Mutating an antibody Fv against a DUF3775 domain-containing protein

The binder covered a largely helical surface of a DUF3775 domain-containing protein from Ectothiorhodospiraceae, where a glutamate-rich stretch lay between leucines and a tryptophan. All structures and binding effects described here were computed, not measured in a laboratory.

Target: MLQISPNLVCWFISHVREFHAQEDVMLPDEPDHQNETWIDEALEEHADNVVYLELKNTVEELEPELQANMVALMWLGRGDYSEDEWDLALEEAKSNWTPRTADYLLATPMGADYLAEGLAMLGHSCEDD

Starting Fv: VH: QVQLVQSGSELKKPGASVKVSCKASGYDFTSHNMHWVRQAPGQGLEWMGWIDVPYETETYADDFKGRFVFSLDTSVSTAYLQISSLKAEDTAVYYCARRDRRKYVLDYWGQGTLVTVSS VL: DIVMTQSPLSLPVTPGEPASISCKSSQSYLSNDNGEYYIAWYLQKPGQSPQLLIYWANNRFSGVPDRFSGSGSGTDFTLKISRVEAEDVGVYYCKQDIFDHAFGQGTKLEIK

Predicted structure:
Amino acid sequence: MLQISPNLVCWFISHVREFHAQEDVMLPDEPDHQNETWIDEALEEHADNVVYLELKNTVEELEPELQANMVALMWLGRGDYSEDEWDLALEEAKSNWTPRTADYLLATPMGADYLAEGLAMLGHSCEDD
Amino acid sequence: QVQLVQSGSELKKPGASVKVSCKASGYDFTSHNMHWVRQAPGQGLEWMGWIDVPYETETYADDFKGRFVFSLDTSVSTAYLQISSLKAEDTAVYYCARRDRRKYVLDYWGQGTLVTVSS
Amino acid sequence: DIVMTQSPLSLPVTPGEPASISCKSSQSYLSNDNGEYYIAWYLQKPGQSPQLLIYWANNRFSGVPDRFSGSGSGTDFTLKISRVEAEDVGVYYCKQDIFDHAFGQGTKLEIK
């Protein structure tokens, strides 16, 4: 089932919300996991952003399998898959994995909300502050 | 310089348990995951899985789900492999190997720990 | 699951002559931003632990002599040694680095 720690995902959710709330952060409408030019354009201004760099480093320290868990979780919460299709979502996330997966997660405007919904669909919650 | 120093060889009877240690030095232990690889006598290399450092999330290859447990003690920069209910077919050399963060290769390996299980 | 198939499995070589080892994956795998595949080559010398030789299919790891080279794309990868030396004996493994984590069966290089 879910391999990545829900607590780590919850940490990521709160920090992505912090990053997206900054005044000078501009995000695209519909990010594409495979479109690296889009990712570069969305995030090029944030190479020195401390919150961005911390989030990116934390995700990139994860094995690609766990990065794929985060993407699949986001796709669940986005409505692309139902909760009984977790294995399908995960296999698709593995098939589409790139070394820019952290940036894809960070660039997705509703990413935090999608991740939170995906966790809830799998029976996890970030309500424990 | 990166080093992974493993505990010494073990001779065990079937049904016993063993805990292999892998002490890391020369780098920030929390910045790289640790993989484990098995090599049975006269055989090739077999990937067993990894443990995230420092998050302690373990992933096991299918053949190693159950009796094999990875763990950490980050205070002493050490990863562990524990094998319970030892069987004769667990006789092998067990390697720890550091996972490169970006290249995703196993760039530095321990010297190996021979575990022998015999009646 | 991805299977990595090496050939030959045994490779006797005269010192000073070239050697070539093939590694084929059962399906094409992921590449990095530069189109470089996540395939590595390891050497296990007699009585030693494995050591990394090649990463991303064609990049030599630090300290690896330039007589070693890697190439390939898609499903077909090759390790070449331009002039085999006595210290090159051992078992060579290719490995897929991400997701399926598959090692090839190994190719034992021996001096004739």

Binder residues are marked HC (heavy chain) or LC (light chain) and numbered sequentially along each chain; unmarked residues are the target's. Each step mutated the template, the best design so far.

1. LC F99Y altered a CDR-L3 phenylalanine that lay against P64, E65, K94 and W97, with a backbone hydrogen bond to E65. Against the template, the variant lost heavily on predicted affinity. Tyrosine kept those neighbours but not the hydrogen bond, and HC Y55 left L8. The site may have had little tolerance for an added hydroxyl.

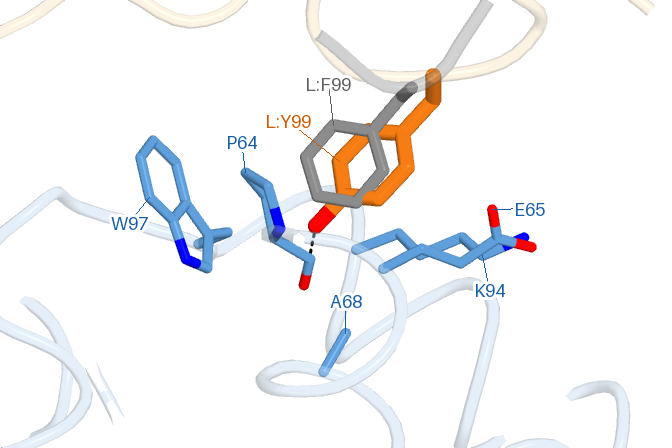
LC F99Y beside P64, E65, K94 and W97, with the old side chain gray, the new one orange and target residues blue. In every panel, a dashed line is a polar contact in that particular model; some don't hold up in repeat predictions, and the text doesn't count them.

2. HC H35D and LC Y38L/F99Y replaced a hydrogen-bond partner of E63, a tyrosine against W97, and the same phenylalanine. Together they greatly weakened predicted binding. The complex could not be modelled reliably. Aspartate might have repelled E63, but LC F99Y had already been costly alone.

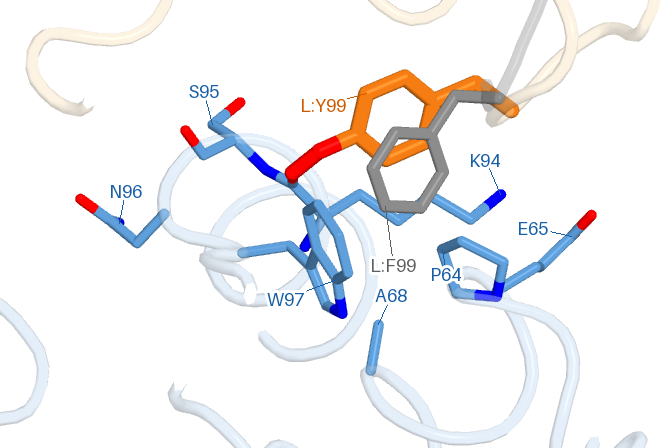
LC F99Y with P64, E65, K94 and W97.

3. HC Y55W and LC I98L changed residues resting on L8 and L62, and on P64 and W97, respectively. With both made, binding would probably be improved, and this became the template. Leucine kept the isoleucine's partners, while tryptophan touched L8 and W11. The larger ring plausibly suited that hydrophobic patch, although neither mutation was tried alone.

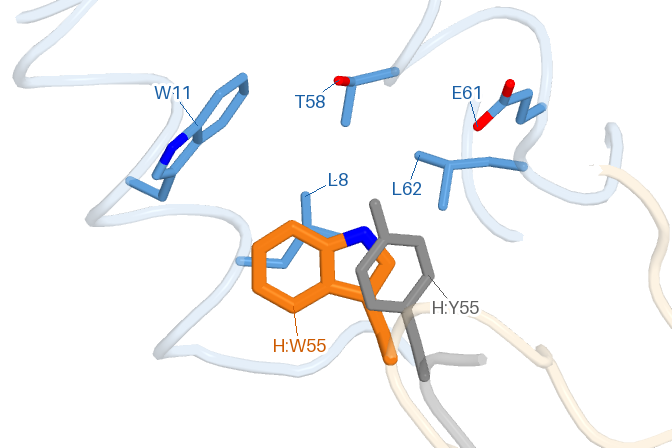
HC Y55W among L8, W11 and L62.

4. HC Y104F and LC F99V changed both aromatics that met P64 and W97; the tyrosine also hydrogen-bonded to Q67. The variant fell behind the template in predicted affinity. Neither replacement reached W97, and the bonds to Q67 and from HC H35 to E63 disappeared. Thinner cover over W97 was a likely contributor.

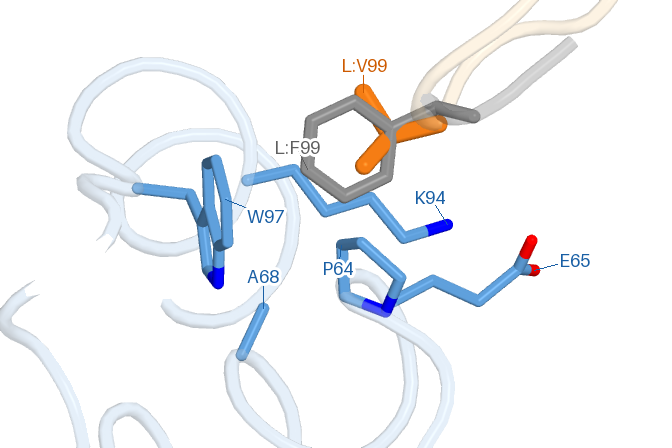
LC F99V near P64, E65, K94 and W97.

5. HC P54K replaced a CDR-H2 proline that had no lasting contact with the target. It strengthened predicted binding and was carried forward. The lysine formed a salt bridge with E61, so the gain probably came from bringing positive charge to the acidic stretch.

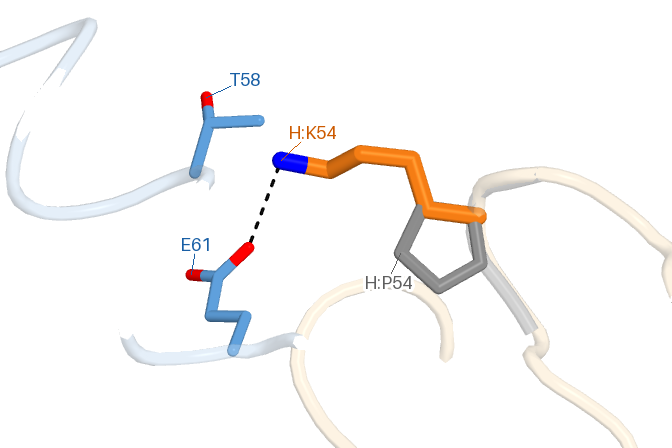
HC P54K near T58 and E61.

6. HC Y104P and LC F99N returned to the aromatics over P64 and W97, the tyrosine now bonding to the E60 backbone as well as Q67. Binding would probably be severely compromised by this pair. Proline made no stable contact, and asparagine bonded to the K94 backbone but left P64 and W97. New hydrogen bonds, here and elsewhere, apparently could not replace the rings.

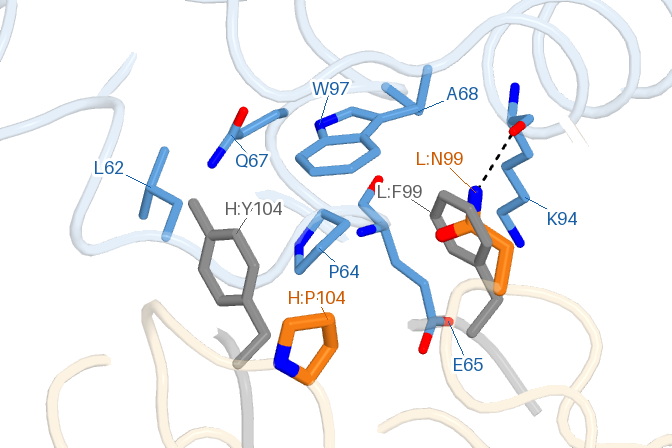
LC F99N and HC Y104P around P64, Q67, K94 and W97.

7. HC N33R replaced a CDR-H1 asparagine hydrogen-bonded to E63 and the E61 backbone. The variant tied on predicted affinity, so the template stood. Arginine kept the backbone bond and leaned on E61, but the E63 bond and the HC K54 salt bridge were lost. Gains and losses seemed to cancel.

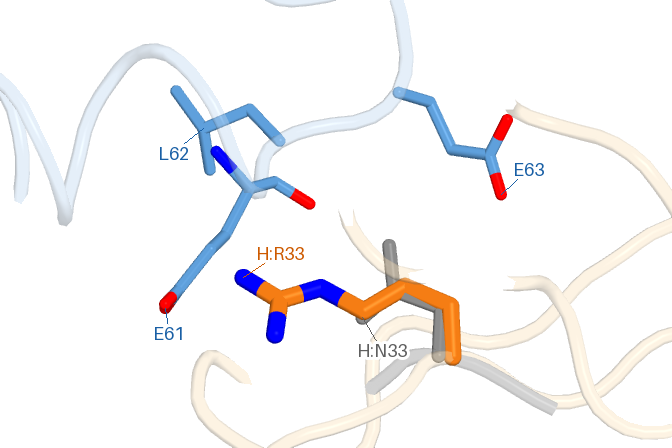
HC N33R beside E61, L62 and E63.

8. HC D52F changed a CDR-H2 aspartate that only grazed L62 and L66. It sharply weakened predicted binding. The ring reached L8, E61 and L62, while HC Y104 lost its bond to E60. The added contacts did not explain the loss; perhaps the aspartate had supported the loop's shape.

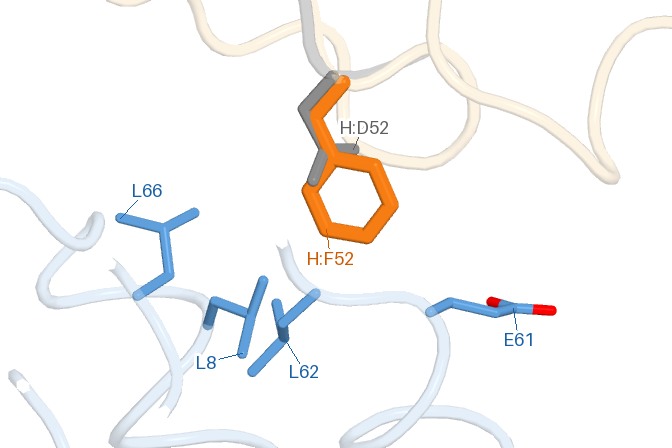
HC D52F among L8, E61, L62 and L66.

9. HC T57I/R101S and LC Y29R changed a threonine brushing S5, an arginine salt-bridged to E61, and a tyrosine clear of the target. Binding was expected to improve, and all three entered the template. Isoleucine settled against S5 and L66, serine still touched E61 without the bridge, and LC R29 remained unengaged. Hydrophobic cover of L66 may have helped, but no mutation was isolated.

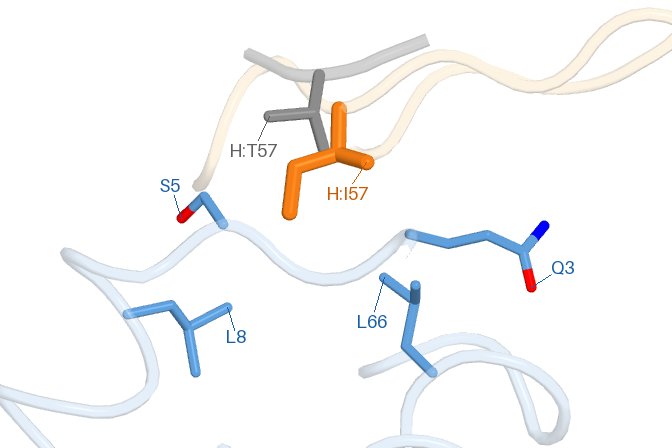
HC T57I near S5, L8 and L66.

10. HC W50R replaced a CDR-H2 tryptophan lying across E63 and L66. The variant lost on predicted affinity. Arginine gained a salt bridge to E65 but gave up L66, and HC Y104 lost its bonds to E60 and Q67. The broad ring seemed worth more here than a charge pair.

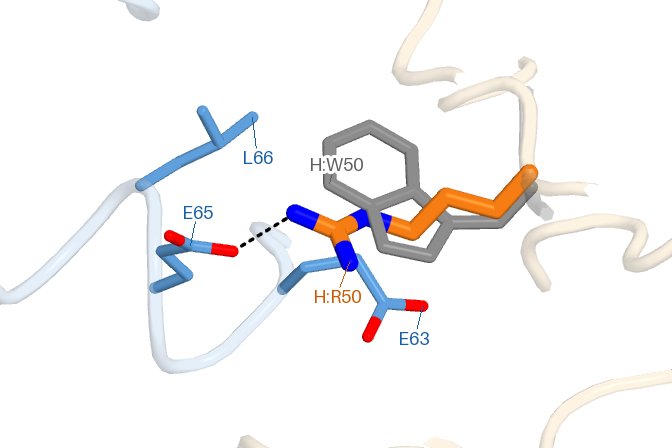
HC W50R with E63, E65 and L66.

11. HC D52G/Y104Q and LC F99D removed the aspartate skirting E61, L62 and L66, and both rings over P64 and W97. Predicted binding was much weaker. Glycine made no contact, glutamine kept only P64, and the new aspartate scarcely reached E65 and K94. Uncovering W97 and placing an acid near E65 could both have contributed.

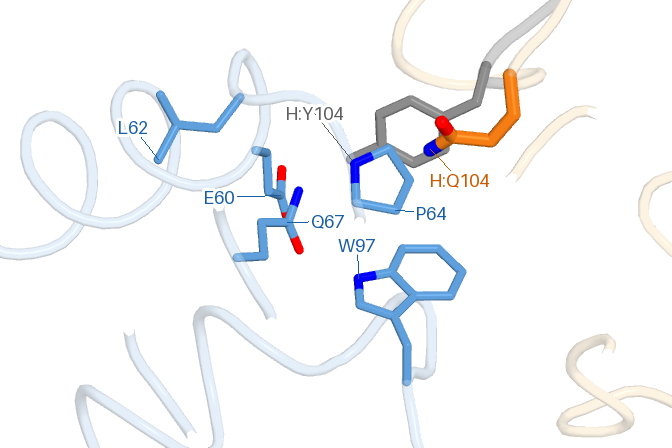
HC Y104Q near E60, P64, Q67 and W97.

12. HC R99E and LC F99V changed the CDR-H3 arginine salt-bridged to E63 and the phenylalanine spanning P64, E65, K94 and W97. Binding would probably suffer badly. The glutamate sat close to E63, and valine retained only K94. Charge repulsion likely compounded the lost packing.

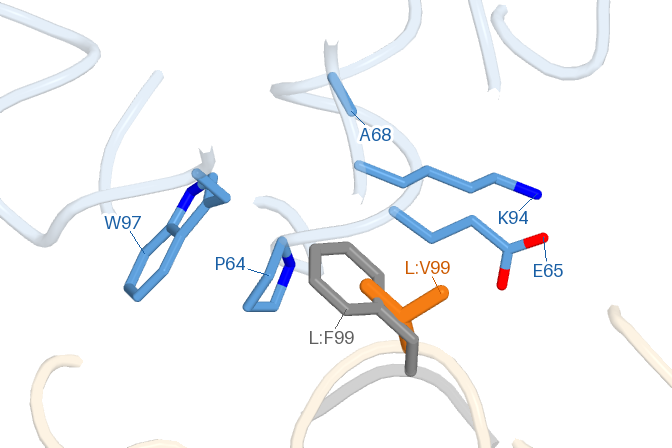
LC F99V with P64, E65, K94 and W97.

13. HC R99T replaced that same partner of E63, this time alone. The variant was level with the template in predicted affinity and was not kept. Threonine hydrogen-bonded to E63, and HC I57 picked up I4, suggesting that a neutral donor could stand in for the charge.

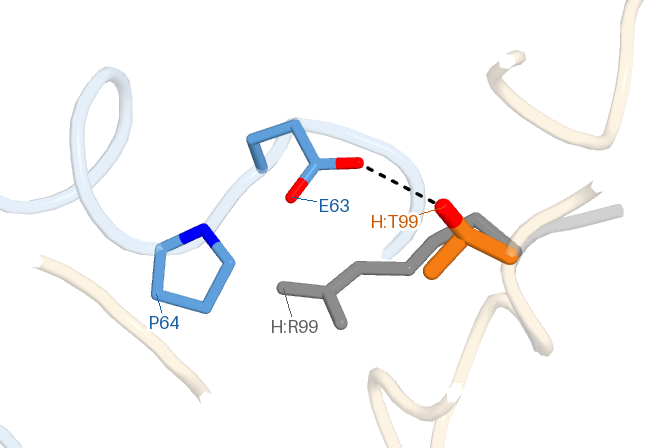
HC R99T beside E63 and P64.

14. LC N32P/E36I changed two CDR-L1 residues, the first brushing P99 and the second making no regular contact. Predicted binding stayed about the same, as did the template. Proline met Q34 and isoleucine stayed clear of the target, consistent with both positions being peripheral.

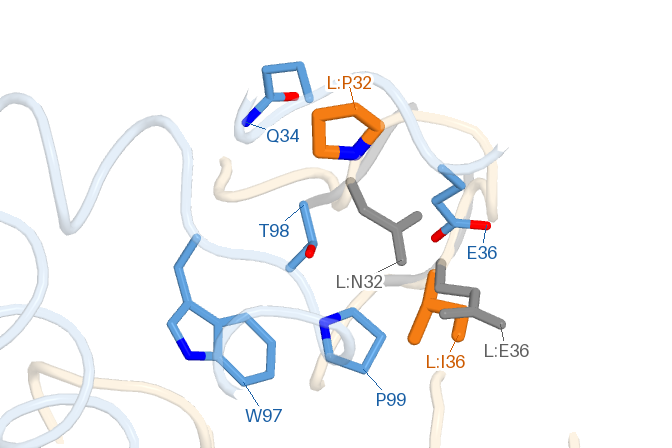
LC N32P/E36I near the target's Q34, E36, W97 and P99.

15. HC D52E/R99S and LC N32V changed the aspartate at the edge of E61, L62 and L66, the arginine paired with E63, and the asparagine near P99. Binding would probably be compromised. Glutamate met L62 and L66 and bonded to the E63 backbone, serine bonded to E63, and valine grazed W97, while HC W50 lost L66. Since similar changes at the other two positions had been tolerated, suspicion fell on HC D52E, though without proof.

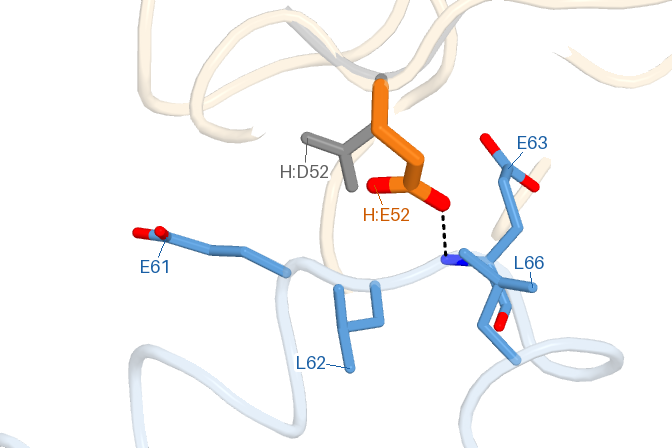
HC D52E among E61, L62, E63 and L66.

16. HC S31Q and LC Y38G replaced a serine just reaching E61 and the tyrosine against W97. The variant tied on predicted affinity and was not adopted. Glutamine rested on E61 and glycine made no contact, but LC L30 met S95 and W97, and LC S31 bonded to Q34, possibly compensating for the missing ring.

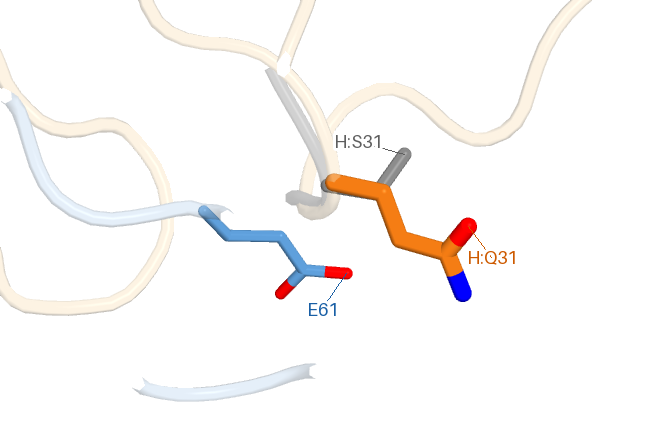
HC S31Q beside E61.

The best design came from step 9 and carried HC P54K/Y55W/T57I/R101S and LC Y29R/I98L. It was predicted to bind far better than the starting Fv, with a confidently modelled interface.

Final Fv: VH: QVQLVQSGSELKKPGASVKVSCKASGYDFTSHNMHWVRQAPGQGLEWMGWIDVKWEIETYADDFKGRFVFSLDTSVSTAYLQISSLKAEDTAVYYCARRDSRKYVLDYWGQGTLVTVSS VL: DIVMTQSPLSLPVTPGEPASISCKSSQSRLSNDNGEYYIAWYLQKPGQSPQLLIYWANNRFSGVPDRFSGSGSGTDFTLKISRVEAEDVGVYYCKQDLFDHAFGQGTKLEIK

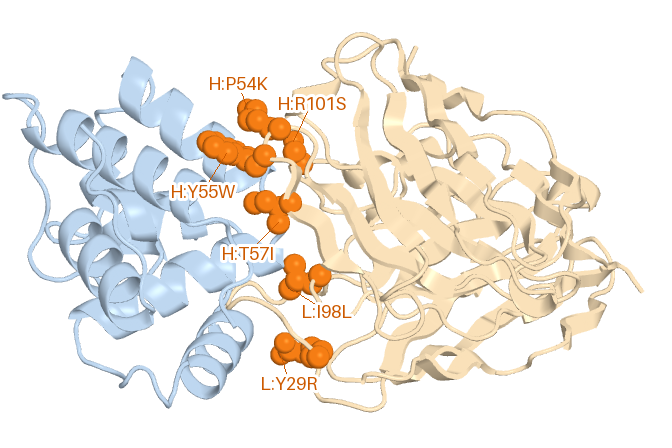
The final complex, with the target pale blue, the binder pale orange and side chains differing from the start as orange spheres.

Overall, the predictions favored hydrophobic cover on both sides of the acidic stretch. On one side, LC F99 and HC Y104 lay over P64 and W97 alongside LC L98, with the tyrosine also bonding to E60 and Q67; every variant replacing either aromatic fared worse. On the other, HC W55 covered L8, W11 and T58, while HC W50 and HC I57 shared L66. Between them, the glutamates suited positive or hydrogen-bonding partners: HC K54 for E61, and HC N33, HC H35 and HC R99 for E63, although threonine served about as well at the last position. The predictions argued against putting acids beside E63 or E65, trading interface rings for polar contacts, and replacing HC D52, however little it touched the target.